# Shaping a nanobody against acylphosphatase

Acylphosphatase is a small enzyme that hydrolyzes acyl phosphates.

Target sequence: MGKERVNFIIHGRVQGVFYRASAMEKAIELGLTGWVKNRLDKTVEVVAEGDKKQLDHLIEWCHIGPPDAYVTEVEVKWEPYIGEFKGFSVKYREN

Starting nanobody: QVQLVESGGGVVQPGRSLRLSCAASGFTFSLIAMGWYRQAPGKQRELVASISGRRGSTNYADSVKGRFTISRDNSKNTMYLQMNSLKPEDTAVYYCATDPPDDEEGVDKDHWGQGTQVTVSS

The target site ran from a loop carrying Gln15, Gly16, Val17 and Phe18 into a helix bearing Arg20 and Ala21, with Lys42, Asp68, Tyr92 and Arg93 nearby. The binder met it with its framework and its variable loops, CDR1 to CDR3. Numbering is sequential along each chain, not by an antibody scheme. All structures and outcomes were computed, not measured.

## Trial 1: aspartate 99 to tryptophan

Changing aspartate 99 to tryptophan in CDR3 weakened predicted binding. Asp99 had hydrogen-bonded to the backbone of target Val17 and Phe18 and formed a salt bridge with Arg20. A bulky, neutral indole probably could not substitute, and no reliable pose emerged.

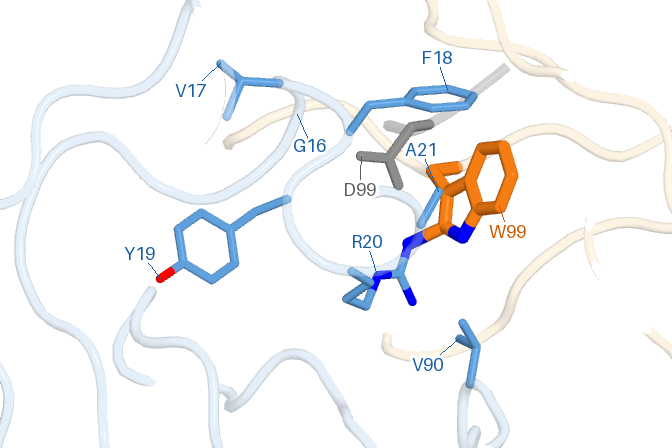
Aspartate 99 (gray) to tryptophan (orange), with target residues including Val17, Phe18 and Arg20 in blue. The close-ups each come from a single predicted structure, whose polar contacts are dashed; some don't hold up in repeat predictions, and the text doesn't count them.

## Trial 2: aspartate 99 to asparagine

For this binder, aspartate 99 to asparagine hindered modelled binding. Asparagine kept the size but lost the charge. Its placement was uncertain, but the result suggested that the target's backbone and Arg20 favored a carboxylate.

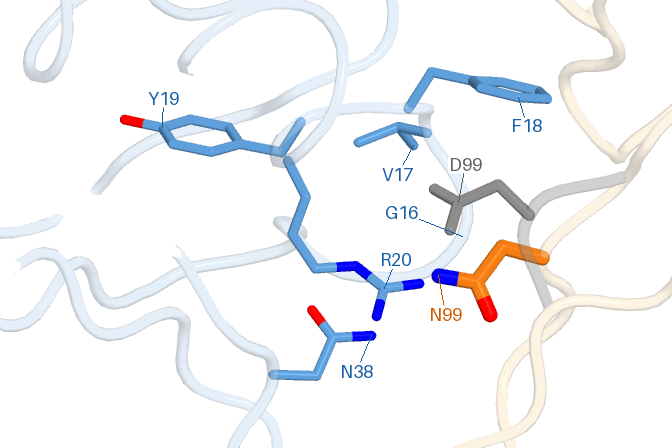
Aspartate 99 to asparagine, near target Phe18 and Arg20.

## Trial 3: serine 52 to tyrosine

With serine 52 to tyrosine in CDR2, the predicted hold was neither tighter nor looser. The ring packed against target Val17 and Asp68 but gave up serine's hydrogen bond to Asp68, perhaps an even trade. Serine stayed.

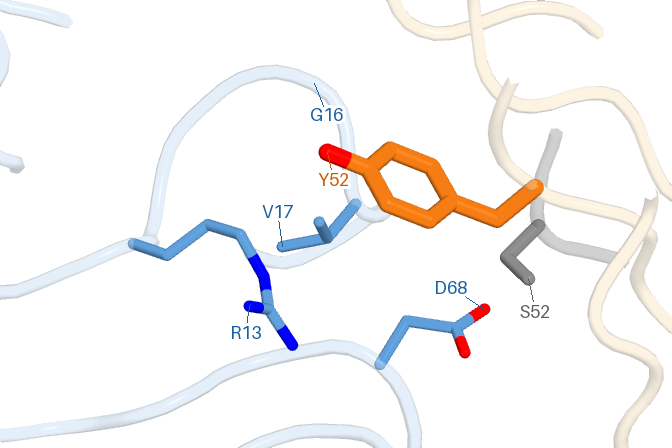
Serine 52 to tyrosine, near target Val17 and Asp68.

## Trial 4: aspartate 99 to alanine

In the aspartate 99 to alanine variant, computed recognition was poorer than in the working design. No dependable pose was found. Since alanine is small, lost polar contacts were a likelier cause than crowding.

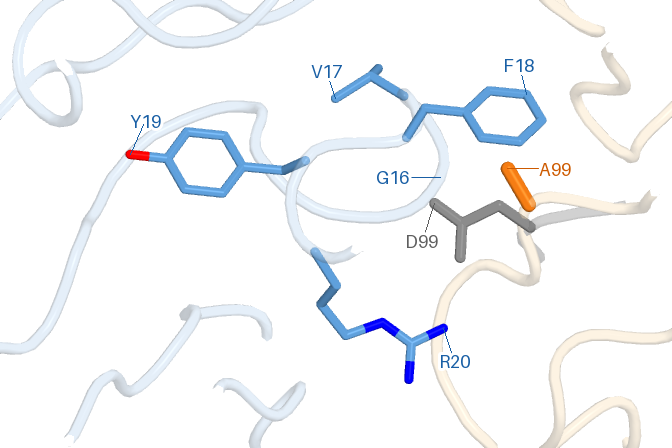
Aspartate 99 to alanine, beside target Gly16 through Arg20.

## Trial 5: alanine 97 to tryptophan

What alanine 97 to tryptophan did was reduce predicted binding. Ala97, in CDR3, had only grazed target Phe18. The space may have been too small for an indole, though the model could not place the variant reliably.

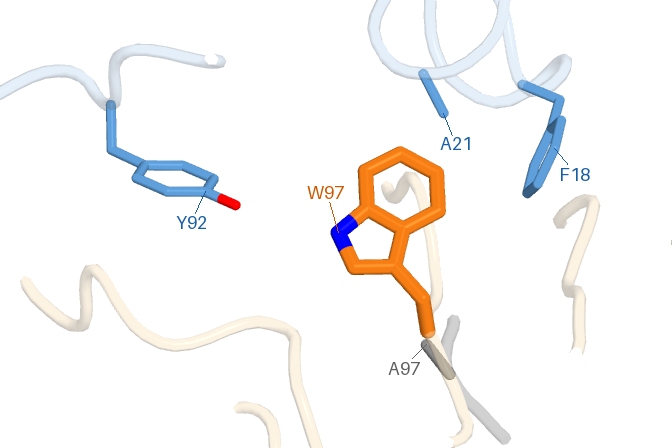
Alanine 97 to tryptophan, near target Phe18, Ala21 and Tyr92.

## Trial 6: aspartate 102 to serine

The aspartate 102 to serine variant was predicted to bind more tightly than the working design. This CDR3 position lost its salt bridge to target Arg93 but gained hydrogen bonds to Gln15 and the Arg39 backbone. The backbone of binder Pro100 also bonded to target Arg20 and Asn38, so a small, neutral residue may have let the loop settle better. Ser102 was carried forward.

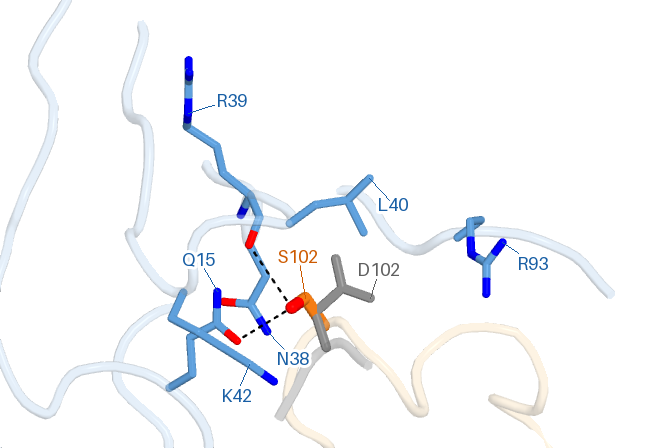
Aspartate 102 to serine, near target Gln15, Arg39 and Arg93.

## Trial 7: serine 102 to valine

Changing serine 102 to valine left predicted binding about as it was. Valine exchanged the hydroxyl's hydrogen bonds for packing against target Asn38 and Arg93, which apparently compensated. Serine was retained.

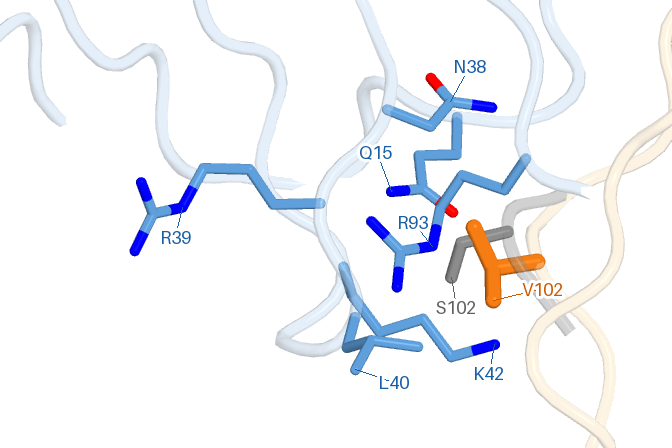
Serine 102 to valine, near target Asn38, Leu40 and Arg93.

## Trial 8: serine 50 to isoleucine and aspartate 99 to leucine

Together, serine 50 to isoleucine and aspartate 99 to leucine greatly hindered modelled binding. Both original residues, in CDR2 and CDR3 respectively, had touched target Phe18. The variant had no trustworthy pose. Losing the carboxylate was a plausible cause, but the replacements were not separated.

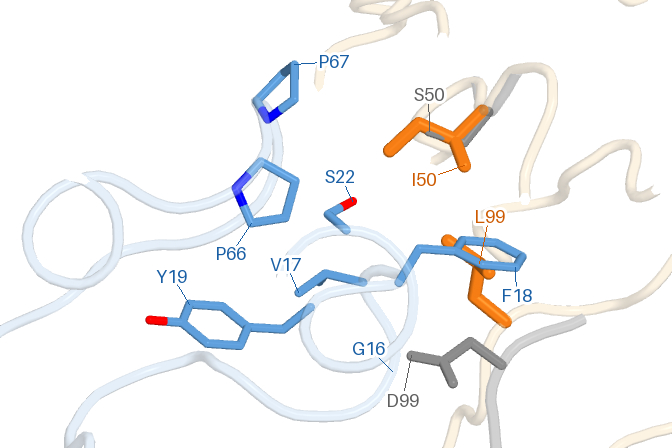
Serine 50 to isoleucine and aspartate 99 to leucine, overlaid on the earlier pose near target Phe18 and Pro67.

## Trial 9: aspartate 99 to glutamate

With aspartate 99 to glutamate, the predicted hold was far looser, and the pose was unresolved. Glutamate kept the charge but added a methylene, suggesting that bonding to the target backbone from Gly16 to Phe18 also demanded aspartate's exact reach.

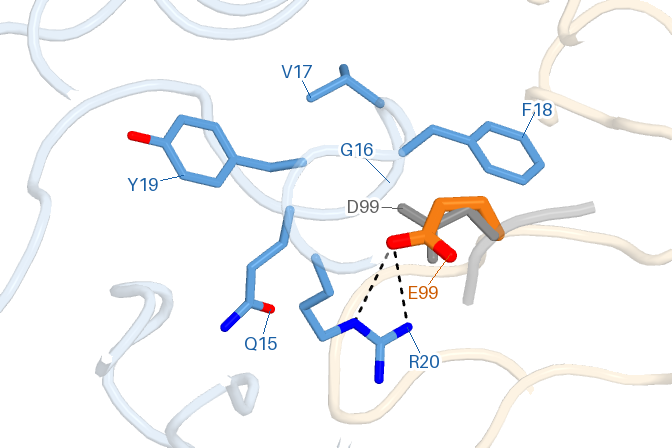
Aspartate 99 to glutamate, beside target Gln15 through Arg20.

## Trial 10: arginine 54 to leucine and proline 101 to tyrosine

In the variant combining arginine 54 to leucine and proline 101 to tyrosine, computed recognition was poorer. Arg54 in CDR2 had paired with target Asp68, though close to the like-charged Arg13, while Pro101 in CDR3 had brushed target Gln15. Losing either the salt bridge or proline's rigidity could have mattered, and no firm pose distinguished them.

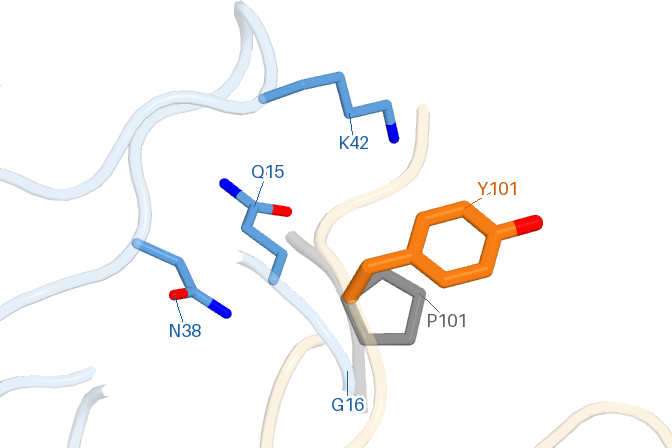
Proline 101 to tyrosine, near target Gln15, Asn38 and Lys42.

## Trial 11: aspartate 110 to isoleucine

What aspartate 110 to isoleucine did was boost predicted binding. In the working design, Asp110 of CDR3 had no stable partner. Isoleucine packed against target Arg20, Ala21 and Val90, and its backbone hydrogen-bonded to Tyr92, so a branched hydrocarbon seemed to suit this patch. Framework Tyr37 and Arg45 also gained bonds to target Ser22 and Glu25, respectively. Ile110 was kept.

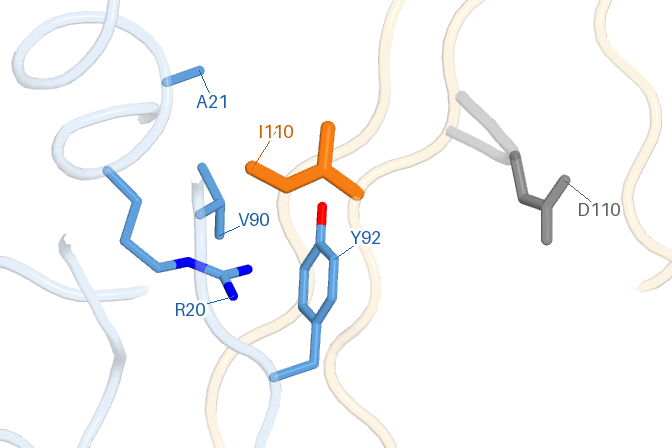
Aspartate 110 to isoleucine, with the old binder overlaid on the new pose, near target Arg20, Ala21 and Val90.

## Trial 12: lysine 109 to phenylalanine

The lysine 109 to phenylalanine variant was predicted to bind about as tightly as the working design. Either side chain at this CDR3 position rested against target Tyr92, so a ring alone apparently added little. Lysine stayed.

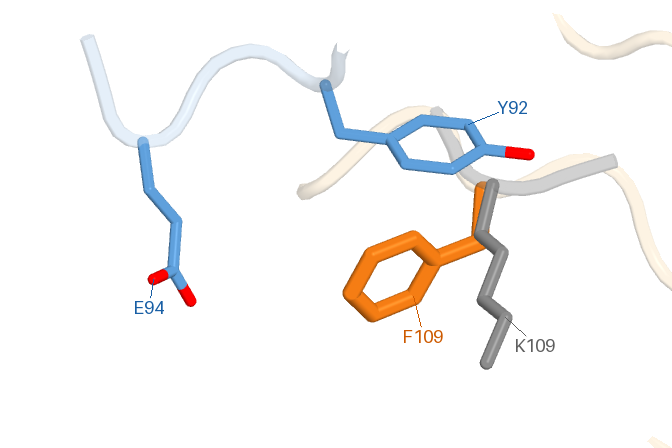
Lysine 109 to phenylalanine, near target Tyr92 and Glu94.

## Trial 13: serine 50 to isoleucine and aspartate 103 to glutamine

Changing serine 50 to isoleucine and aspartate 103 to glutamine weakened predicted binding. Position 50 still touched target Phe18, and position 103 in CDR3 kept its backbone bond to target Arg93. However, framework hydrogen bonds to target Ser22 and Glu25 disappeared, suggesting a shift that could not be assigned to either replacement.

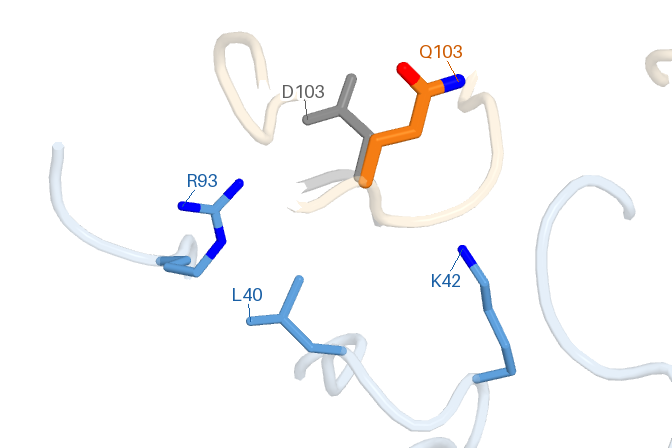
Aspartate 103 to glutamine, near target Leu40, Lys42 and Arg93.

## Trial 14: lysine 109 to tyrosine

For this binder, lysine 109 to tyrosine helped modelled binding. Packing against target Tyr92 persisted, while binder Gly106, Val107 and Asp108 gained contacts with target Arg93, Tyr92 and Asn38, respectively. The loop may have seated better, although no hydroxyl contact explained the advantage over phenylalanine. Tyr109 joined the working design.

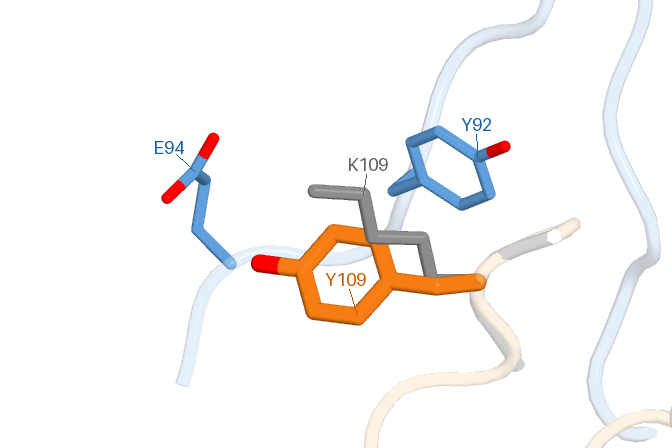
Lysine 109 to tyrosine, near target Tyr92 and Glu94.

## Trial 15: proline 101 to glutamate

With proline 101 to glutamate, the predicted hold was far looser. Proline had only skimmed target Gln15, Gly16 and Asn38, and the variant gave no reliable pose, so contacts did not explain the drop.

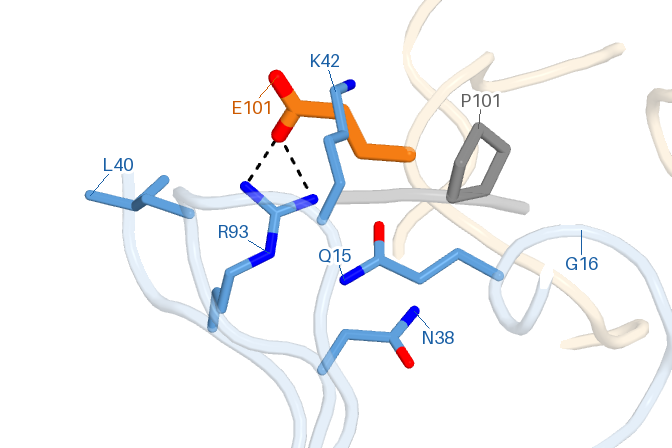
Proline 101 to glutamate, near target Gln15, Asn38 and Lys42.

## Trial 16: serine 57 to threonine

In the serine 57 to threonine variant, computed recognition roughly equaled that of the working design. Neither residue at this CDR2 position engaged the target consistently, so the added methyl probably had little to act on. Serine remained.

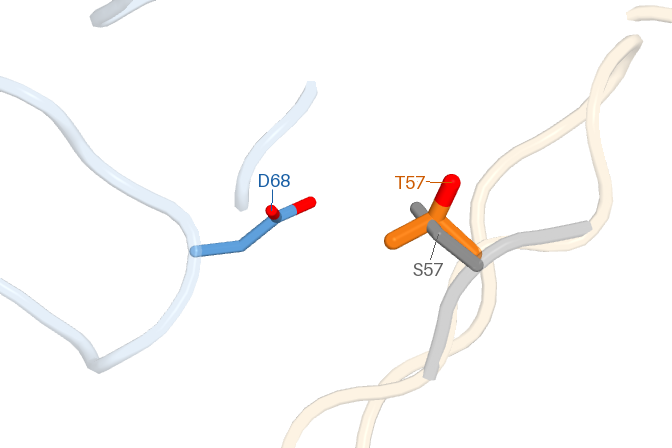
Serine 57 to threonine, with target Asp68.

## Trial 17: phenylalanine 29 to aspartate and proline 101 to glutamate

Combining phenylalanine 29 to aspartate with proline 101 to glutamate boosted predicted binding. Binder Glu101 packed against target Gln15 and formed a salt bridge with Lys42, while position 29 in CDR1 made no lasting contact before or after. Since Glu101 alone had fared far worse, Asp29 apparently helped indirectly, perhaps through loop shape, though it was never tried alone. Both were kept.

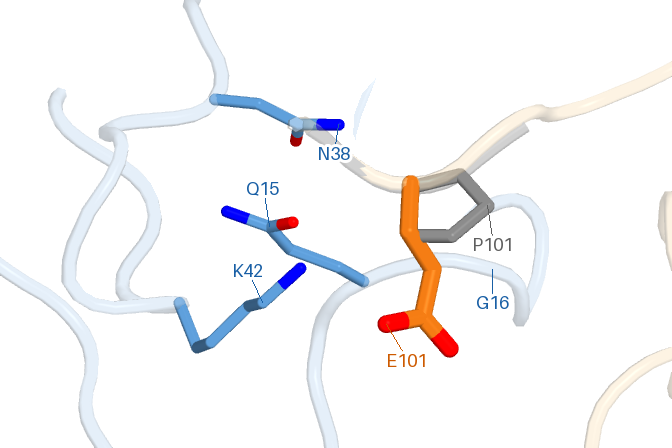
Proline 101 to glutamate, near target Gln15 and Lys42.

## Trial 18: aspartate 108 to tryptophan

The aspartate 108 to tryptophan variant was predicted to bind less tightly than the working design. This CDR3 position kept its backbone bond to target Arg20 but lost the salt bridge to it and a hydrogen bond to Asn38, which probably accounted for the decline. Aspartate stayed.

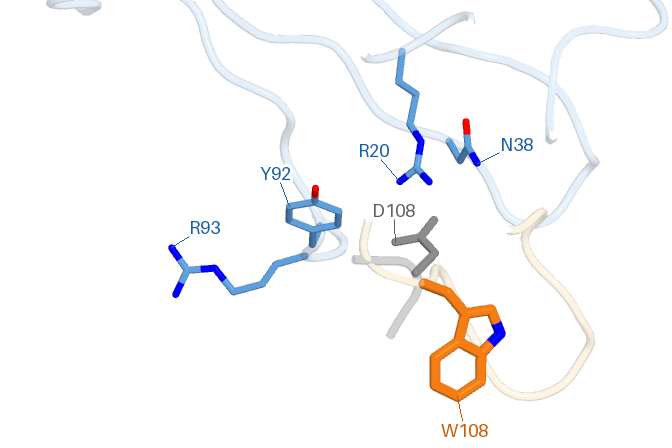
Aspartate 108 to tryptophan, near target Arg20 and Asn38.

## The resulting design

The best design came from trial 17 and was predicted to bind far better than the start. Its new residues were Asp29, Glu101, Ser102, Tyr109 and Ile110.

Final sequence: QVQLVESGGGVVQPGRSLRLSCAASGFTDSLIAMGWYRQAPGKQRELVASISGRRGSTNYADSVKGRFTISRDNSKNTMYLQMNSLKPEDTAVYYCATDPESDEEGVDYIHWGQGTQVTVSS

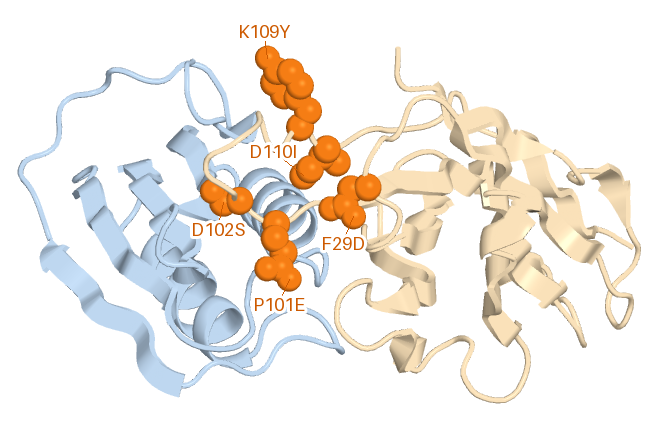
The final complex, with the target pale blue, the binder pale orange and the changed side chains as orange spheres.

## What this target wants from a binder

The predictions favored an interface led by CDR3. Binder Asp99 met the target backbone from Gly16 to Phe18 and, with binder Asp108, paired with target Arg20. Around this polar core, they favored serine or valine at 102 beside target Leu40, tyrosine at 109 against target Tyr92, and hydrophobic isoleucine at 110 against target Ala21 and Val90. Binder Tyr37, Leu47, Ser50 and Ala97 surrounded target Phe18.

The predictions argued against every replacement tried for binder Asp99, even conservative ones, and against tryptophan at 97 or 108. Both pairs containing binder Ile50 fared poorly, as did Leu54 with Tyr101. Glutamate at 101, facing target Lys42, was favored only alongside binder Asp29.